User: The target is a DUF4145 domain-containing protein from Actinomycetes.

Target sequence: MLRASRVLFADPGVAATALRATVERFLTSEGISATRPSGQFRNAHERIKEWRDTDPDRPAVADLFFAVKWLGNVGTHEDSDLTTMEVLDGARVLDEAFHRLFTGPDIDAQARTINAAKGPSRQP

Starting binder: SRLRDLIELLVSLVAVALSLAAMQNEDAVEKLREEFERIIRDDPDEDESETVERFAPLLTEAAKLVGLLSMPPFVDAIKKAAKED

All structures and binding effects here are computed and would need confirming by experiment.

In the model, does V66L+L68Y tighten or loosen the complex?

Reply: It loosens the modelled complex greatly. Binder Y68 keeps the old leucine's contacts with target A91, R92 and D95, but position 66 loses target L88. The binder shifts and its hydrogen bond to target R25 breaks, suggesting that the added bulk fits poorly.

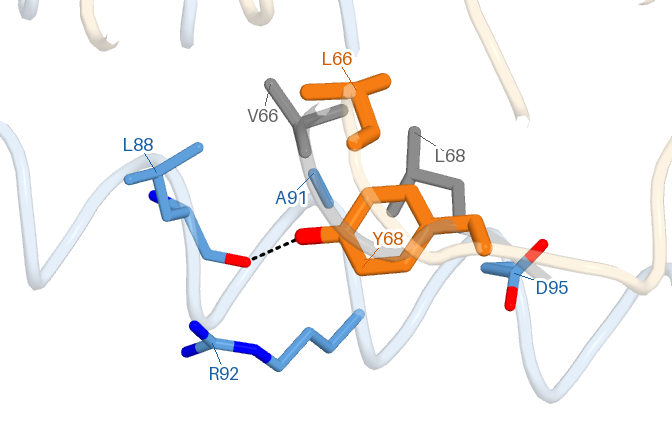
V66L+L68Y beside target L88, A91, R92 and D95, with old side chains gray, new ones orange and target residues blue. Only one of the repeated predictions is pictured each time, with dashes for its possible hydrogen bonds; the discussion ignores those that don't recur across predictions.

User: Tell me what E8R+M71R does to affinity.

Reply: It sharply lowers predicted affinity, with no reliable binding position. In the reference, still the starting binder, E8 touches target L2 and M71 lies against target D95 and F98. Arginine may suit those greasy neighbours poorly.

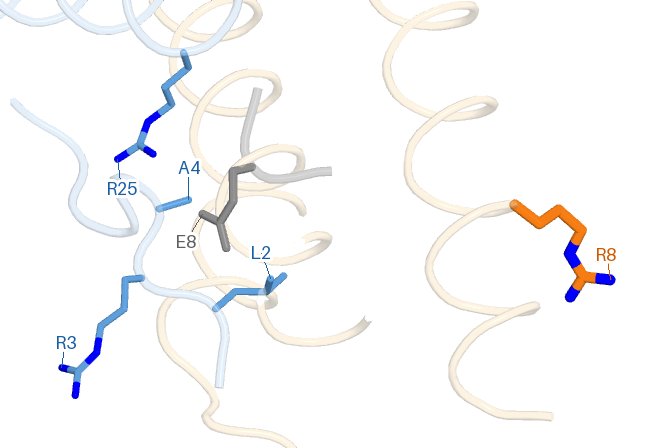
E8R, overlaid on the reference pose, near target L2 and R25.

User: Would you expect L18V+F74L to destabilise the complex?

Reply: Yes, severe destabilisation is predicted. The shorter binder V18 no longer reaches target L8, while L74 keeps target F102 and adds F98. Binder S12 also switches its hydrogen bond from target R25 to T22. Neither edit can be blamed alone.

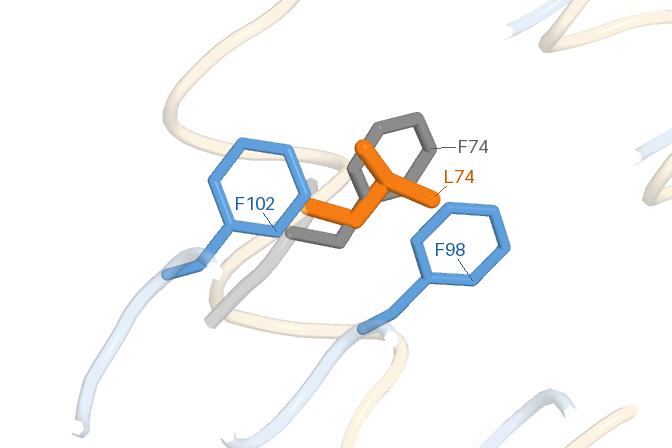
F74L beside target F98 and F102.

User: Say whether L18F+D45E hurts or helps binding.

Reply: It is predicted to hurt badly, and the docking becomes uncertain. Binder D45 has no lasting target contact, whereas L18 rests on target L8, where a rigid ring may not fit.

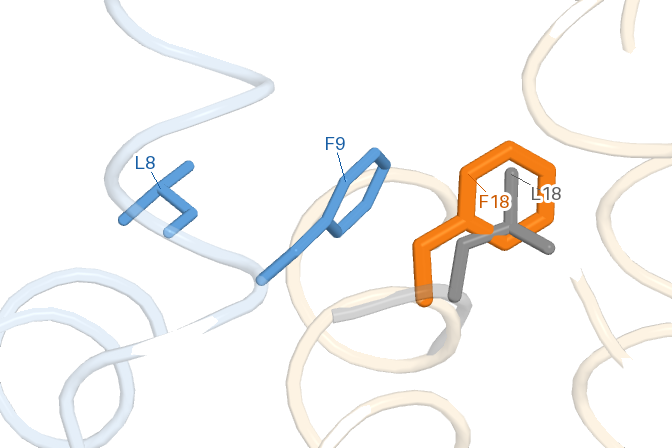
L18F near target L8 and F9.

User: Is the binder worse than the reference after L9F+D45S?

Reply: Yes, predicted binding is far worse, with no trustworthy pose. Binder L9 nestles among target T22, R25, F26 and F98, and phenylalanine plausibly overfills that space.

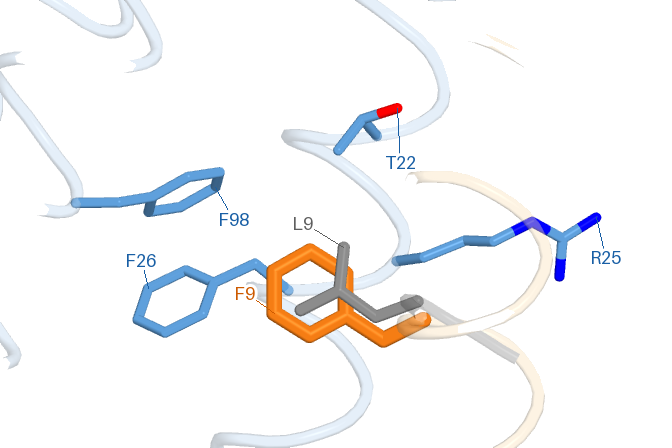
L9F among target T22, R25, F26 and F98.

User: How should the S12D+D45K mutant rank against the reference?

Reply: Above it in predicted binding, so it becomes the reference. Binder position 12 trades a hydrogen bond with target R25 for a salt bridge. K45 stays clear of the target, making the new charge pair the likelier cause.

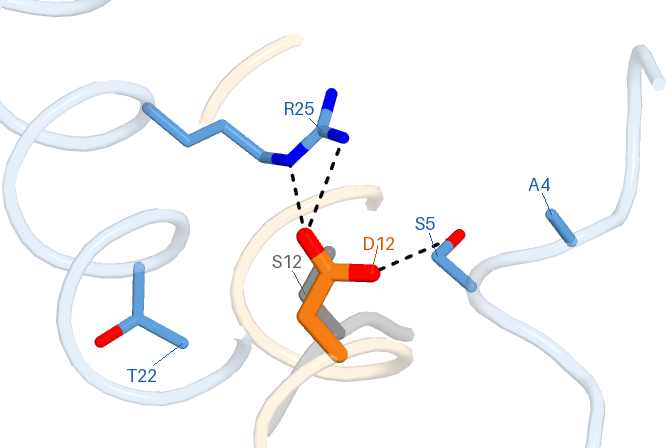
S12D beside target T22 and R25.

User: Does V66S+A77K tighten or loosen the modelled complex?

Reply: It loosens it considerably in the model. Binder S66, small and polar, gives up valine's hydrophobic contact with target L88, while K77 touches target F102 as alanine did. The pose moves, and binder L9 loses target F98.

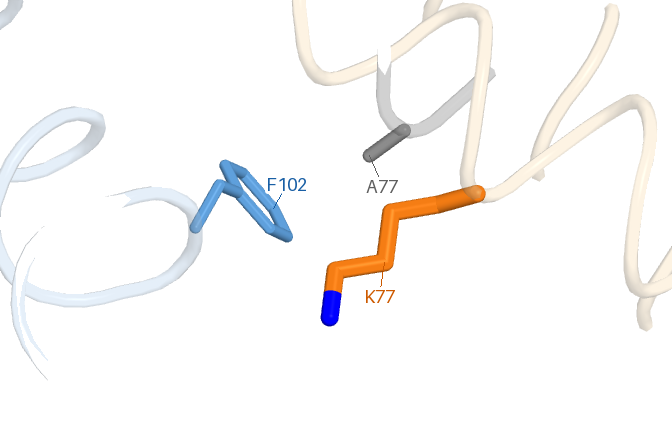
A77K beside target F102.

User: What does V11S+E61I do to affinity?

Reply: Predicted affinity drops steeply, and no dependable pose emerges. Binder V11 only grazes target R6, and E61 has no persistent contact, so the interface offers little explanation.

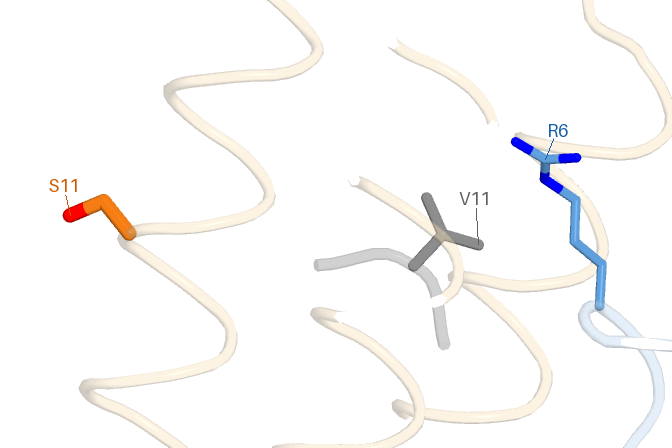
V11S, overlaid on the reference pose, near target R6.

User: Would you expect K45M+L68N to destabilise the complex?

Reply: Yes, it is likely destabilised. Binder M45 picks up target M1, but N68 loses target A91 and merely brushes R92 and D95. A polar amide probably cannot replace leucine's packing against this helix.

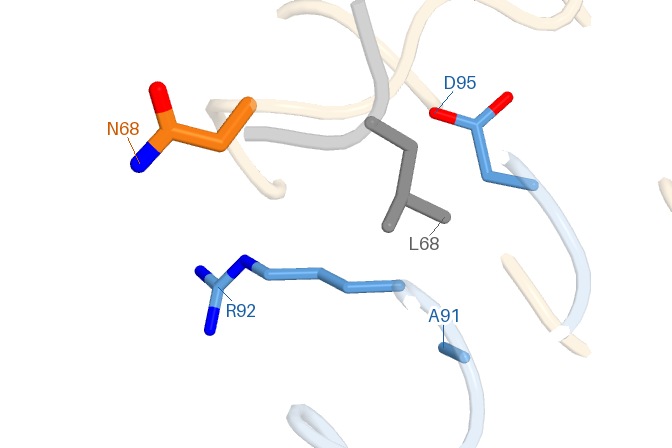
L68N beside target A91, R92 and D95.

User: Does S70G+M71I+A77K hurt or help binding?

Reply: It hurts predicted binding. Binder G70 and I71 keep their backbone hydrogen bonds to target D95 but stop packing against it, and K77 gains a salt bridge with target E30. The binder shifts, losing its own R2 bridge to E30 and contacts with target S29, which may outweigh the gain.

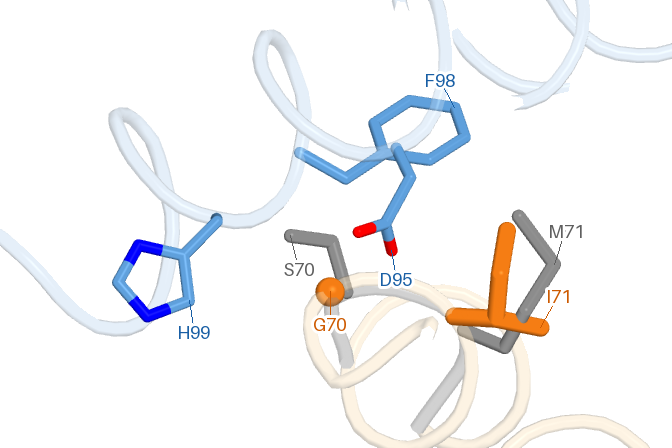
S70G+M71I near target D95, F98 and H99, with the old binder overlaid on the new pose.

User: Is L9P+D12N a worse binder than the reference?

Reply: Yes, much worse in the predictions. Binder P9 retains only target R25 of leucine's partners, and proline tends to disrupt helices. Neutral N12 exchanges the R25 salt bridge for a hydrogen bond to target S5.

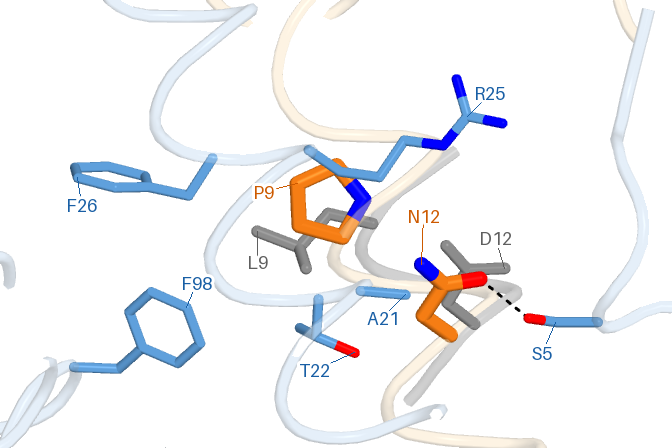
L9P+D12N near target S5, T22, R25, F26 and F98.

User: Where should L6F+L69F rank?

Reply: Far below the reference in predicted binding. Binder F6 keeps target S29 and adds F102, while F69 forms a backbone hydrogen bond to target D95, which leucine only skimmed. These gains leave the drop unexplained.

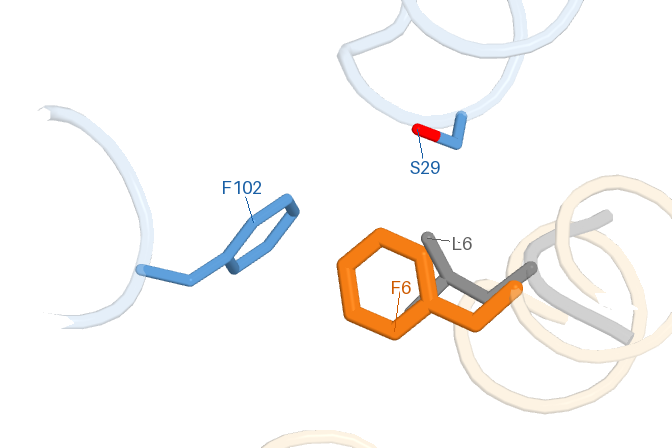
L6F beside target S29 and F102.

User: In the model, does F36L+D43E+S70E tighten or loosen the complex?

Reply: The modelled complex is much looser. Without its ring, binder position 36 loses target R6 and L8. Binder E70 loses serine's side-chain hydrogen bond and puts negative charge beside target D95, possibly repelling it. Position 43 stays off the interface.

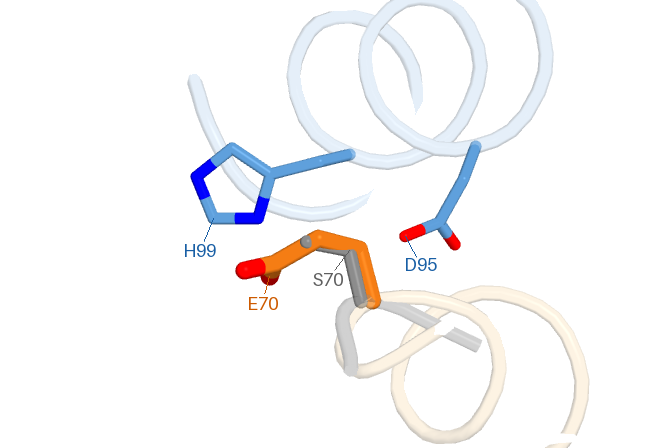
S70E beside target D95 and H99.

User: Tell me what V11E+D43E does to affinity.

Reply: It lowers computed affinity greatly, although binder E8 gains a salt bridge with target R25. Neither new glutamate holds on to the target. Both mutants with a polar residue at binder position 11 fare badly, so valine may support the fold, though neither isolates that edit.

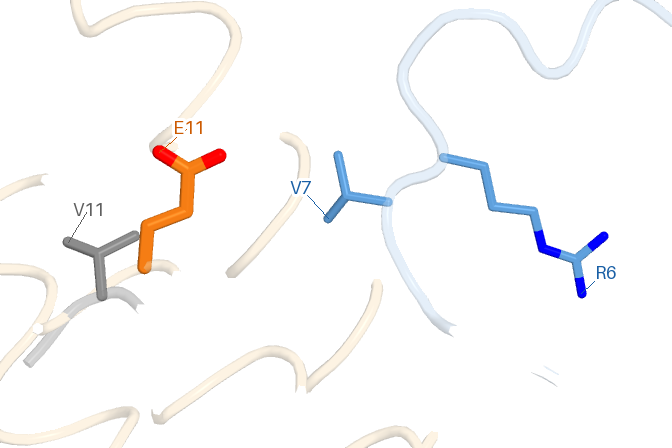
V11E near target R6 and V7.

User: Would you expect F36Y+K45T+S70G to destabilise the complex?

Reply: No, it is likely stabilised, and this mutant becomes the reference. Binder Y36 preserves the ring's packing on target R6 and L8 and adds a hydrogen bond to the R6 backbone, a plausible source of the gain. Binder G70 keeps only its backbone bond to target D95, and T45 makes no stable contact.

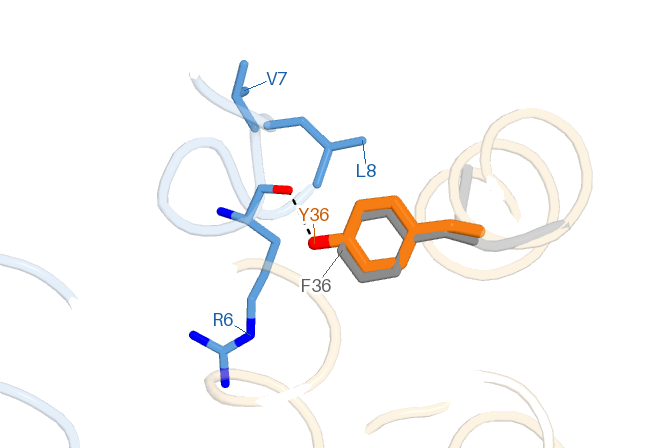
F36Y beside target R6, V7 and L8.

User: Say whether L69P+F74V hurts or helps.

Reply: It helps predicted binding, and both edits carry forward. Binder P69 grazes target D95 much as leucine did, and V74 still meets target F102. Binder M71 gains target L94 and K80 forms a salt bridge with target D106, though binder L18 loses target L8. Proline may stiffen the loop while the smaller valine lets the following helix settle.

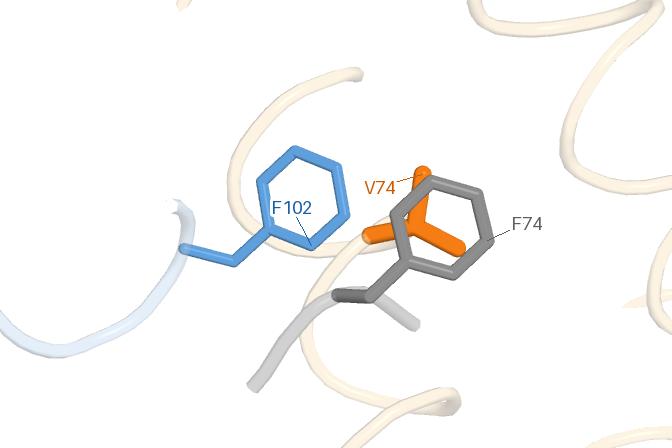
F74V beside target F102.

User: Is the binder worse after V16T+G70R?

Reply: Yes, it is predicted to bind worse than the reference. Binder R70 adds packing and a salt bridge with target E96, but T16 moves from target A18 to L19, and binder M71 loses target L94. Threonine's hydroxyl may be costly on that hydrophobic patch.

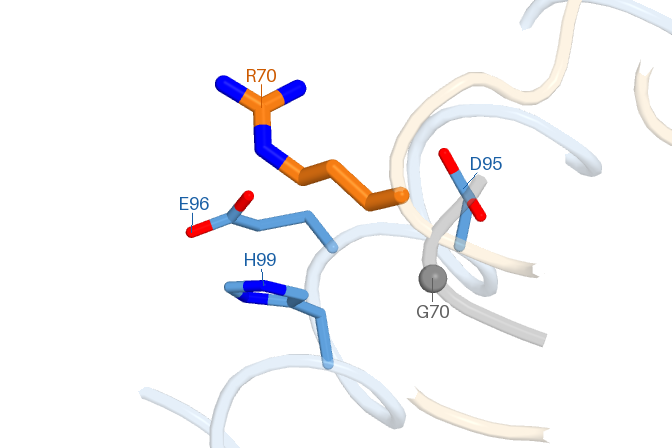
G70R beside target D95, E96 and H99.

User: How should G70L+P73F rank against the reference?

Reply: About level in predicted binding, so the reference stays. Binder L70 adds packing on target D95, E96 and H99, and position 73 swaps target T103 for H99. Binder L9 loses target F26 and M71 loses target L94, perhaps cancelling the gains.

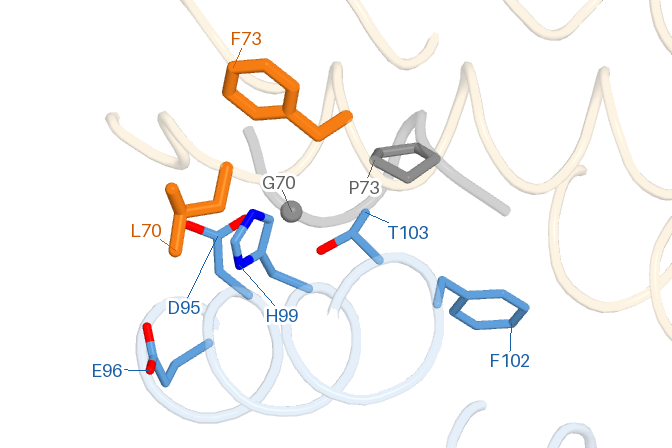
G70L+P73F near target D95, E96, H99 and T103.

User: Which design is best overall, and what does this target want?

Reply: The best carries S12D+F36Y+D45T+L69P+S70G+F74V relative to the start. Its predicted binding is far better, and its modelled interface is confident.

Final binder: SRLRDLIELLVDLVAVALSLAAMQNEDAVEKLREEYERIIRDDPTEDESETVERFAPLLTEAAKLVGLPGMPPVVDAIKKAAKED

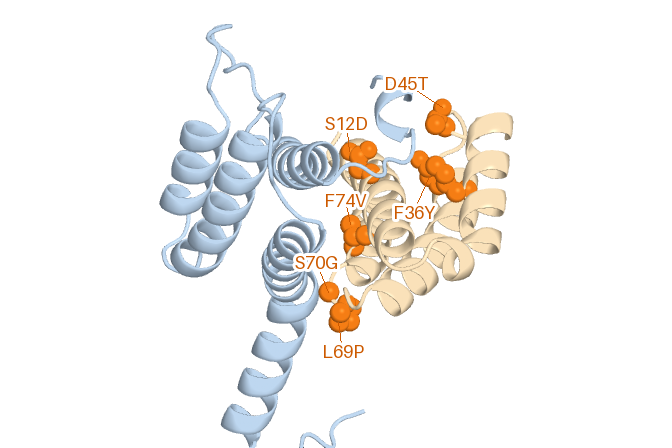
The final complex, with the target pale blue, the binder pale orange and side chains that differ from the start as orange spheres.

The predictions favor moderately sized hydrophobic side chains along the binder's first helix: L9 and L13 against target T22 and F98, and V16 against target A18. Beside them, they favor an acid at binder position 12 to pair with target R25, and tyrosine at 36 to cover target R6 and L8 while bonding to the backbone.

Along the target's helix around D95, they favor binder L68 on target A91 and R92, backbone hydrogen bonds from binder G70 and M71 to D95, and compact V74 and A77 on target F102. Proline is tolerated at binder position 69.

They disfavor a ring or proline at binder position 9, polar replacements at 11, 16, 66 and 68, resizing L18, an acid at 70 and lysine at 77. Every mutant combines edits, so these individual preferences remain inferences.